A leucine on one of the target's helices, met by both a phenylalanine and a tryptophan of the starting antibody, is the landmark of this site. The target is an ATP-binding protein from Prolixibacteraceae, and the binder is an Fv with a heavy chain (HC) and a light chain (LC). Every structure and outcome here is computed, so treat them as plausible estimates and not as measurements.

Target: MNKNPEILAIKSDKQELKKVEQFLSRIFDENELPQKCFNKVLLCISEAVINSIEHGNKNDSRKKVDIEINCMKGNISIAVHDEGEGFDYTQVDDPTLRNNIKKEAGRGIHIIKSLCNHVEFRNEGKSVNINIDLQ

Starting design: VH: QVQLVQSGAEVKKPGASVKVSCKASGYTFAFHFIHWVRQAPGQGLEWVGWILPLADSTFYAQKFRGRVTMTRDTSISTAYMELSRLRSDDTAVYYCARLFLQGDGDSLDYWGRGTLVTVSS VL: QAVLTQPPSVSGAPGQRVTISCTGSSSNMGDDDEVHWYQQLPGTAPKLLIYGDNERHSGVPDRFSGSKSGTSASLAITGLQAEDEADYYCQSTGNSPITNVFGGGTQLTVL

The two are predicted to dock like this:
């Protein structure tokens, strides 16, 4: 019901993913979001955050990843922003490239697209916006 | 063709630790949660926790927090559960199970055969 | 926190219908939660039988069916057969963060 997004900033370190899980868990609880959707959302947000840490910020712990979550009735919107040079998803995200499914980076983008209702990359690949229907 | 192969039975003394392995095949290991569930002799199923291998993200049932650690090695598609400070009531069969996420929900669709852990002197 | 409640045992003769109940609370079996059912034959690991309240897993005969209403779910077995003798567990997602909540199990005896 809050119109303002919930925001979490983390270091570019995969150990910080515990904070992301706790952040998501609290949001699901406080907004009474359907629990059957939690694992799907956790997988999507985890992959987006890992992509920002490893490929966007190149594991530079001095750089941050910002996560914004906005809950609307029946929908969750997630934006993940990094401080990197941008990620060119057009080469990795091409659905006609069969080898992308086997490579870790291609499998990650494929997973996000297969689980989410809408995925949009902005700011030359420094941001990803994800929408998931929760019903 | 999904298969979860667990390590063999273990006999431990009270106070020891045990580490059970669960090797996955037939699917992309990193993108599926692995749940651990135990069953004491003659008892029901008791959920221990889960790991998401992709993120090394874990969640443990409150009863086991502080004593259980779930890890994985994605290079060999293997999940691990380590339980420390064992006591006799930890005697159980320990199962790993895959969460069915990319289909029709969050059910545990494939299970390992279980690893019997016996804690006795 | 609340454990899903199942009868400890049920029995039936071959060819008959039996039902197994699974009762929870709004916190672990509310409108947004789904119920799954597992069959555990003697000496084996559990296997998925019914998911999403009422969907049969691949290879499960249509004499097995599930339903959910409010905070209660039911597994029905018609045309009971000797090989149906097993333990049956219900499962639902719990509170946030998601936890698996199992019922205490029901031992089905075929007379």
């Amino acid at each position: 019901m809050n119109k303002n997004p919930e925001i979490l900033a983390i270091k570019s370190d995969k150990q910080e993913l515990k904070k992301v899980e706790q952040f998501l868990s609290r949001i699901f609880d406080e907004n009474e979001l359907p629990q059957k959707c939690f694992n799907k959302v956790l997988l999507c947000i985890s992959e987006a955050v890992i992509n920002s840490i490893e490929h966007g910020n190149k594991n530079d712990s001095r750089k941050k990843v910002d996560i914004e979550i906005n809950c609307m009735k029946g929908n969750i919107s997630i934006a993940v922003h990094d401080e990197g040079e941008g990620f060119d998803y057009t080469q990795v995200d091409d659905p006609t490239l069969r080898n992308n499914i086997k490579k870790e980076a291609g499998r990650g983008i494929h997973i996000i697209k297969s689980l989410c209702n809408h995925v949009e990359f902005r700011n030359e690949g420094k941001s990803v916006n994800i929408n998931i229907d929760l019903q | 063709q999904v298969q979860l192969v667990q390590s063999g039975a273990e006999v431990k003394k009270p106070g020891a630790s045990v580490k059970v392995s669960c090797k996955a095949s037939g699917y992309t290991f990193a993108f599926h949660f692995i749940h651990w569930v135990r069953q004491a002799p003659g008892q029901g199923l008791e959920w221990v926790g889960w790991i998401l291998p992709l993120a090394d993200s874990t969640f443990y049932a409150q009863k086991f927090r502080g004593r259980v650690t779930m890890t994985r090695d994605t290079s060999i598609s293997t999940a691990y559960m380590e339980l420390s400070r064992l006591r006799s009531d930890d005697t159980a069969v320990y199962y790993c199970a895959r969460l069915f996420l990319q289909g029709d929900g969050d059910s545990l669709d494939y299970w390992g055969r279980g690893t019997l852990v016996t804690v006795s002197s | 926190q609340a454990v899903l409640t199942q009868p400890p045992s049920v029995s039936g003769a071959p060819g008959q219908r039996v039902t197994i109940s699974c009762t929870g609370s709004s916190s672990n079996m509310g409108d947004d939660d789904e119920v799954h059912w597992y069959q555990q034959l003697p000496g084996t690991a559990p296997k998925l039988l019914i998911y999403g309240d009422n969907e049969r897993h691949s290879g499960v005969p249509d004499r097995f069916s599930g339903s959910k209403s409010g905070t209660s779910a039911s597994l029905a077995i018609t045309g009971l057969q000797a090989e149906d003798e097993a333990d049956y567990y219900c499962q639902s997602t719990g509170n946030s963060p998601i936890t698996n909540v199992f019922g205490g199990g029901t031992q089905l005896t075929v007379l």

Numbering runs sequentially along each chain, with no antibody scheme. Binder residues carry HC or LC, and unlabelled residues belong to the target. The leucine is L42, and its partners are HC F33 and HC W50.

The first variant is HC S57L in CDR-H2, where the serine hydrogen-bonds to E21. It ranks far higher than the start. The leucine gives up that bond and nestles against L17, K18, E21 and L42. Two target leucines and the aliphatic stems of the charged residues probably form a greasy patch that serine is too small and polar to cover. The mutation is carried forward.

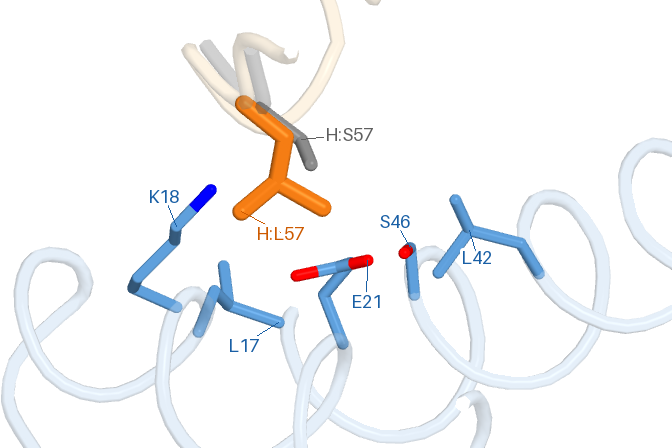
HC S57L beside L17, K18, E21 and L42, with the old side chain gray, the new one orange and target residues blue. The close-ups each come from a single predicted structure, whose polar contacts are dashed; the discussion ignores those that don't recur across predictions.

HC F31Y adds a hydroxyl to a CDR-H1 ring that lies against E47, R107, G108 and I111. This is predicted to stabilize the complex. The tyrosine leaves R107 but keeps the other contacts and donates a hydrogen bond to E47. It likely suits a spot where nonpolar surface borders a carboxylate, and it joins HC L57 in the best design so far.

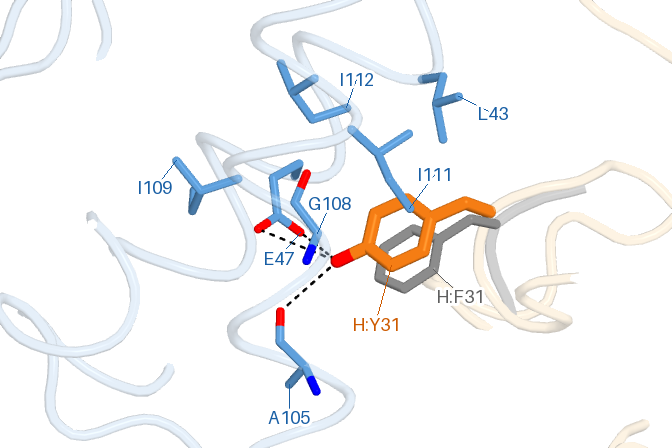
HC F31Y with L43, E47, G108 and I111.

Next come three mutations together: HC L54Q, HC D106T and LC E34D. Beforehand, HC L54 touches S46, E47 and I50, HC D106 hydrogen-bonds to N39, and LC E34 rests on K36 and forms a salt bridge with it. The ranking is essentially unchanged, and none is kept. HC Q54 still touches S46 and I50 while hydrogen-bonding to E47, HC T106 meets K36, and LC D34 retains the salt bridge. N39 bonds to the HC G105 backbone instead. These look like even trades, although opposing effects could be cancelling.

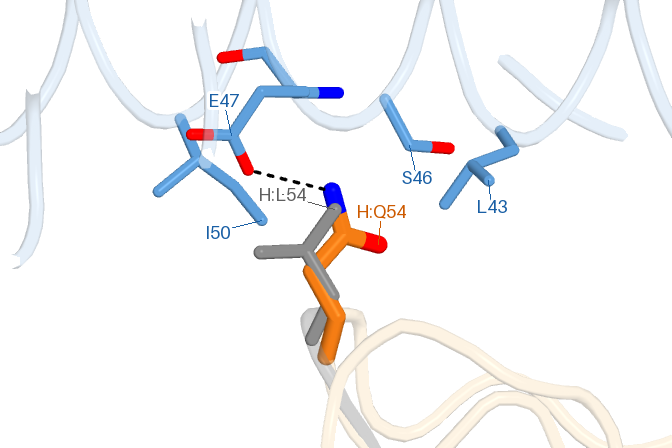
HC L54Q next to L43, S46, E47 and I50.

HC Y31M replaces the tyrosine that bonds to E47 and covers G108 and I111. The variant ranks lower than the best design so far. Methionine reaches L43 and I111 but loses E47 and G108. A flexible thioether apparently cannot stand in for a flat ring with a hydrogen-bond donor, so tyrosine stays.

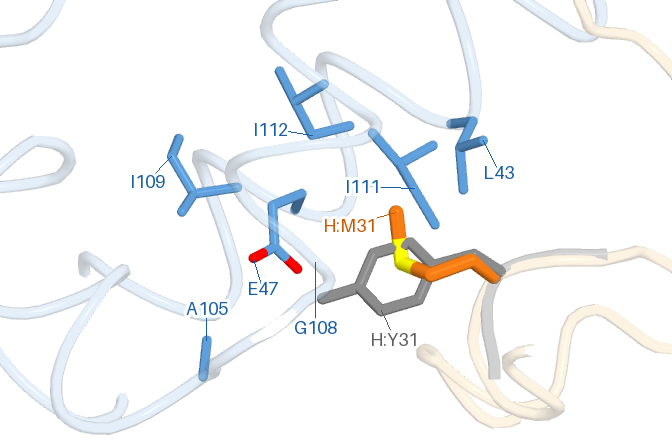
HC Y31M among L43, E47, G108 and I111.

In CDR-L3, LC N100W puts a large ring where the asparagine has no persistent contact with the target. Predicted binding is about the same. The tryptophan finds no lasting partner either, which probably explains the result, though elsewhere HC D106 settles against N39. The variant is set aside.

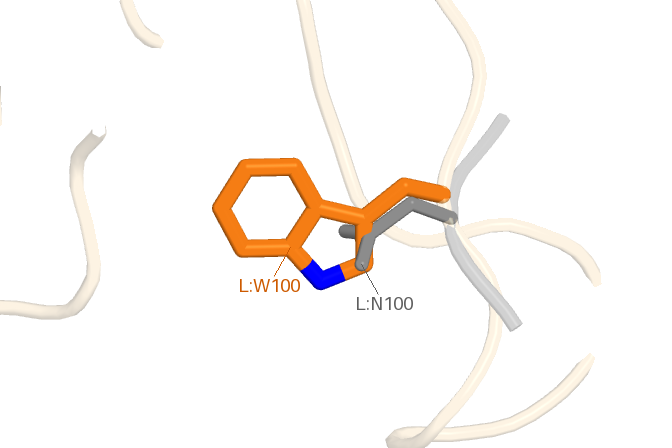
LC N100W, with no target residue near enough to be drawn.

HC D106H changes the CDR-H3 aspartate that hydrogen-bonds to N39. It ranks level with the best design so far and is not adopted. The histidine does not stay in contact with the target, but the HC G105 backbone picks up N39 and HC L101 meets K40. The loop seems able to compensate for the lost bond.

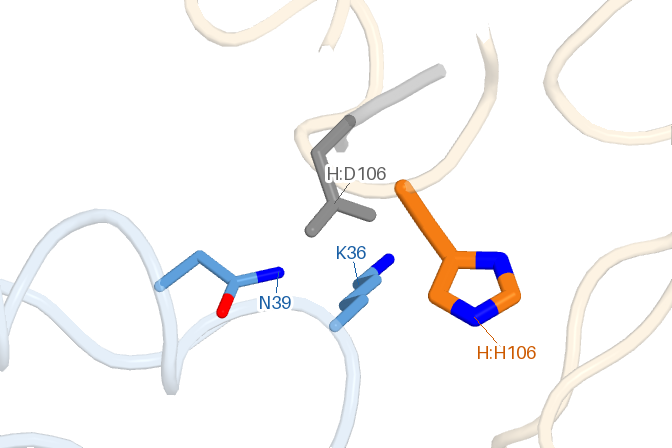
HC D106H near K36 and N39.

Another variant combines HC D104S, HC D106T and LC N100W. Going in, HC D104 has a salt bridge to K40, HC D106 bonds to N39, and LC N100 has no regular partner. The combination is predicted to boost binding. HC S104 and HC T106 both lie against K36, while LC W100 only grazes N39. Backbone hydrogen bonds form from HC G103 to K40 and from LC D32 to K36, and LC I98 reaches Q35. In exchange, HC L101 leaves N39, LC D32 leaves P34, and LC E34 no longer rests against K36.

Small neutral side chains may let CDR-H3 fit more closely around the two lysines. HC D104S is the only mutation not seen before, but it is not tested alone, so the credit belongs to the set. All three are carried forward.

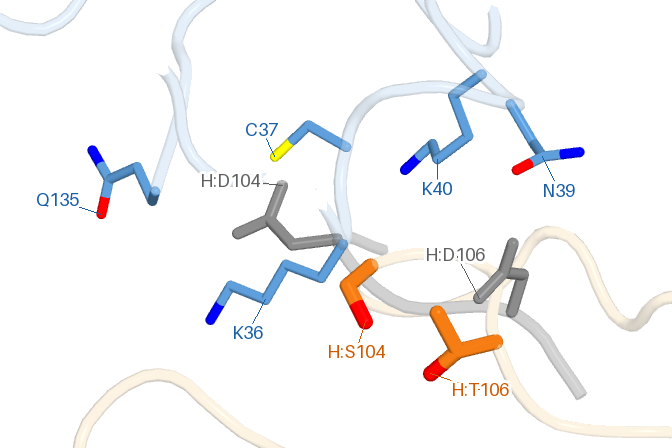
HC D104S and HC D106T with K36, C37, N39 and K40.

HC G105I puts a branched side chain on a glycine that just brushes K40. The change is predicted to destabilize the complex. The isoleucine gains no lasting contact, HC W50 comes off L42, HC L101 comes off L43, and the HC G103 bond to K40 disappears. HC S104 now bonds to K40 and LC P97 touches Q35 and F38, apparently without making up the loss. Glycine probably allows a loop shape that isoleucine resists, and it is retained.

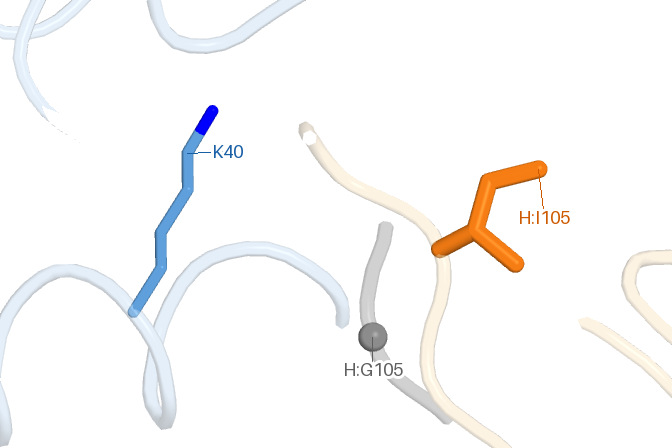
HC G105I beside K40.

HC Y31A, HC S104G and LC I98Y are then made together. The residues being replaced are HC Y31 on E47, G108 and I111, HC S104 on K36, and LC I98 on Q35 and K36. This variant ranks far lower and is dropped. HC A31 touches only I111, HC G104 skims K36 and K40, and LC Y98 keeps Q35 while hydrogen-bonding to N39. Losing the HC Y31 ring and hydroxyl is a likely cause, given the methionine result, but the other mutations may contribute.

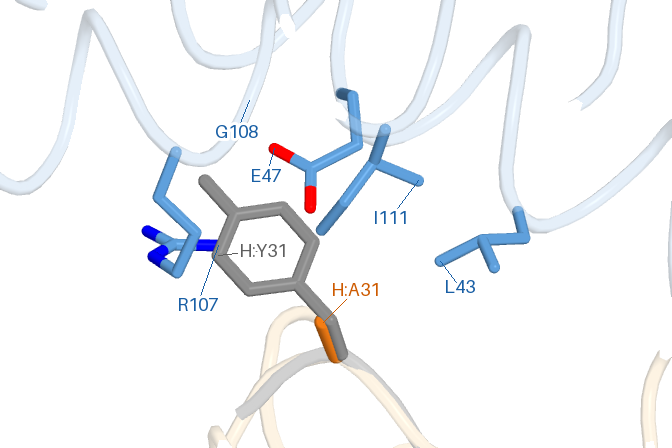
HC Y31A with L43, E47, R107, G108 and I111.

HC L57D swaps the leucine on L17, K18, E21 and L42 for an acid of similar size. A large loss of binding is predicted. The aspartate forms a salt bridge with K18, but it sits against the like-charged E21 and abandons both target leucines. Repulsion and lost nonpolar contact presumably outweigh the new ion pair. HC L57 stays.

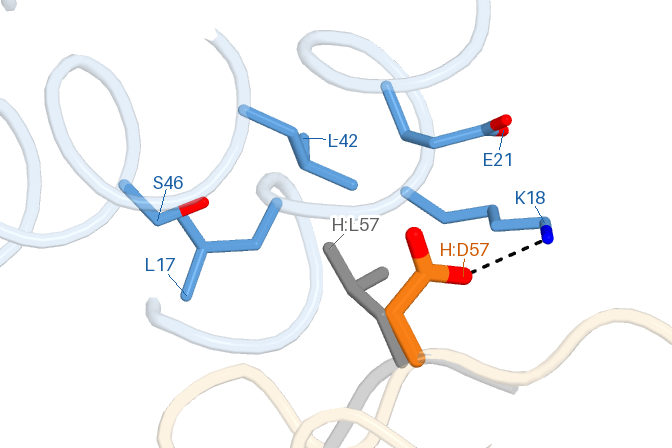
HC L57D facing L17, K18, E21 and L42.

Made alone, HC S104G removes the serine side chain that touches K36. The ranking hardly moves, and serine is kept. Glycine makes only glancing contact with K36, and the HC G103 bond to K40 is lost, so neither that bond nor the serine looks essential. This also points to HC Y31A, LC I98Y or both as the source of that triple variant's drop.

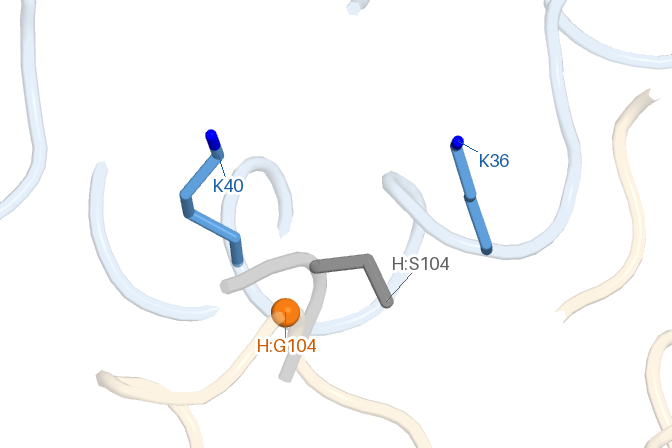
HC S104G near K36 and K40.

In CDR-L1, LC D32Q alters a residue whose backbone hydrogen-bonds to K36. The complex is predicted to be about as stable as before. Glutamine only brushes P34 and K36. HC L101 gains N39 and K40 and LC E34 returns to rest on K36, while HC S104 and LC I98 leave K36 and HC G103 loses its bond to K40. Contacts around these lysines appear interchangeable, and the best design so far stands.

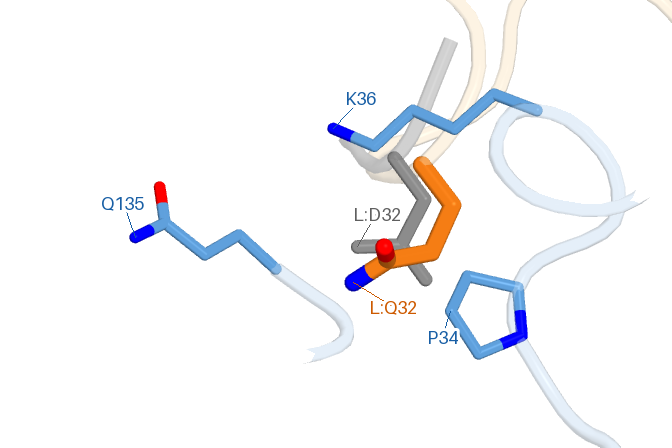
LC D32Q with P34, K36 and Q135.

HC T28Y, HC L57K and HC G103Y change all three heavy-chain loops at once. HC T28 lightly touches R107, HC L57 covers L17, K18, E21 and L42, and the HC G103 backbone bonds to K40. Together they rank far lower and are discarded. No reliable binding arrangement is predicted, so there are no new contacts to explain the result. A charge on the nonpolar patch or a bulky ring in place of a loop glycine could each be responsible.

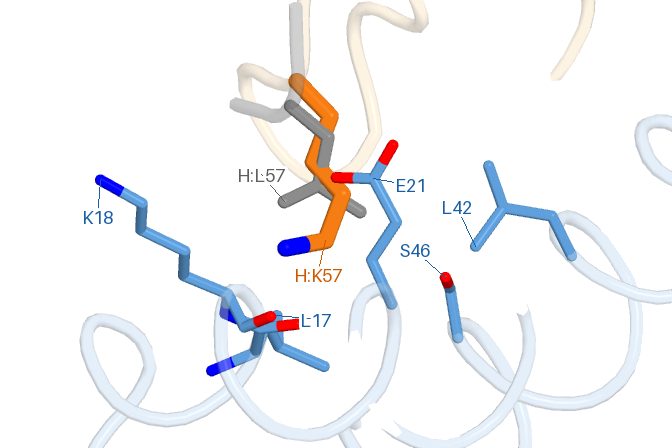
HC L57K alongside L17, K18, E21 and L42.

HC L57Y brings an aromatic ring to the leucine's seat on L17, K18, E21 and L42. It is predicted to diminish binding. Tyrosine touches L17, E21, L42 and S46 and hydrogen-bonds to S46 and the L17 backbone, but it loses K18. The longer, rigid side chain may fit less well, and its new bonds may do little more than replace bonds to water. Leucine is kept.

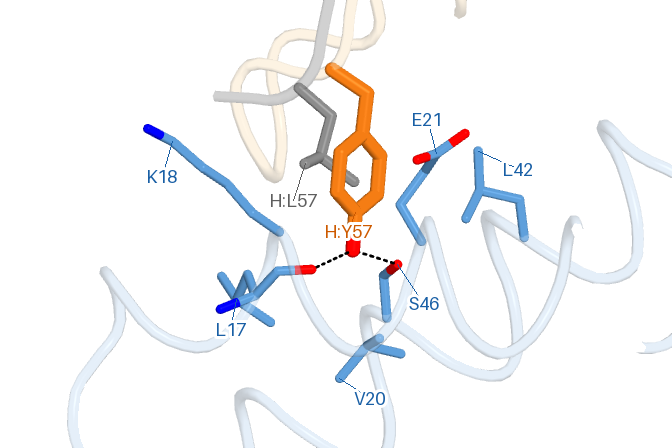
HC L57Y with L17, K18, E21, L42 and S46.

The best design overall carries HC F31Y, HC S57L, HC D104S, HC D106T and LC N100W. It ranks far higher than the start, and its interface is predicted with confidence.

Final design: VH: QVQLVQSGAEVKKPGASVKVSCKASGYTFAYHFIHWVRQAPGQGLEWVGWILPLADLTFYAQKFRGRVTMTRDTSISTAYMELSRLRSDDTAVYYCARLFLQGSGTSLDYWGRGTLVTVSS VL: QAVLTQPPSVSGAPGQRVTISCTGSSSNMGDDDEVHWYQQLPGTAPKLLIYGDNERHSGVPDRFSGSKSGTSASLAITGLQAEDEADYYCQSTGNSPITWVFGGGTQLTVL

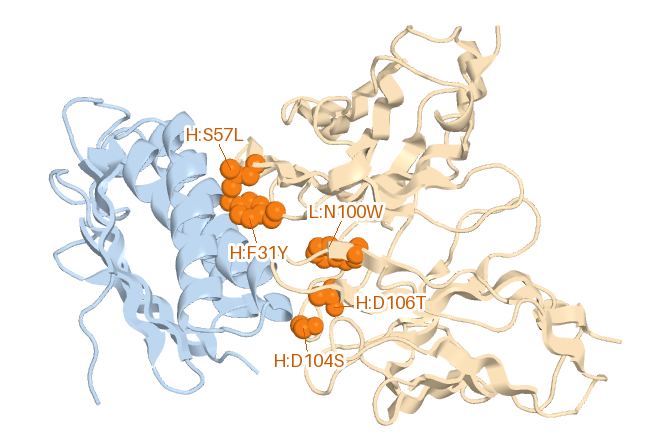
The whole final complex, with the target pale blue, the binder pale orange and side chains that differ from the start as orange spheres.

Against this target, the predictions favor a medium-sized aliphatic residue at HC 57, with leucine covering L17, K18, E21 and L42, and a tyrosine at HC 31 to lie on G108 and I111 and bond to E47. Between them, HC F33, HC W50, HC L52, HC L54 and HC L101 supply nonpolar contact along L42, L43 and I50, although of these only HC L54 is varied. Near K36 and K40, small neutral residues at HC 104 and HC 106 are favored as part of a set with LC W100, and several other substitutions in this region make little difference.

The predictions argue against a small polar, acidic or aromatic residue at HC 57, and possibly a basic one. They also disfavor removing the ring at HC 31 or putting a bulky, branched residue in place of HC G105. Be wary of any new salt bridge or hydrogen bond that costs a well-fitted nonpolar contact.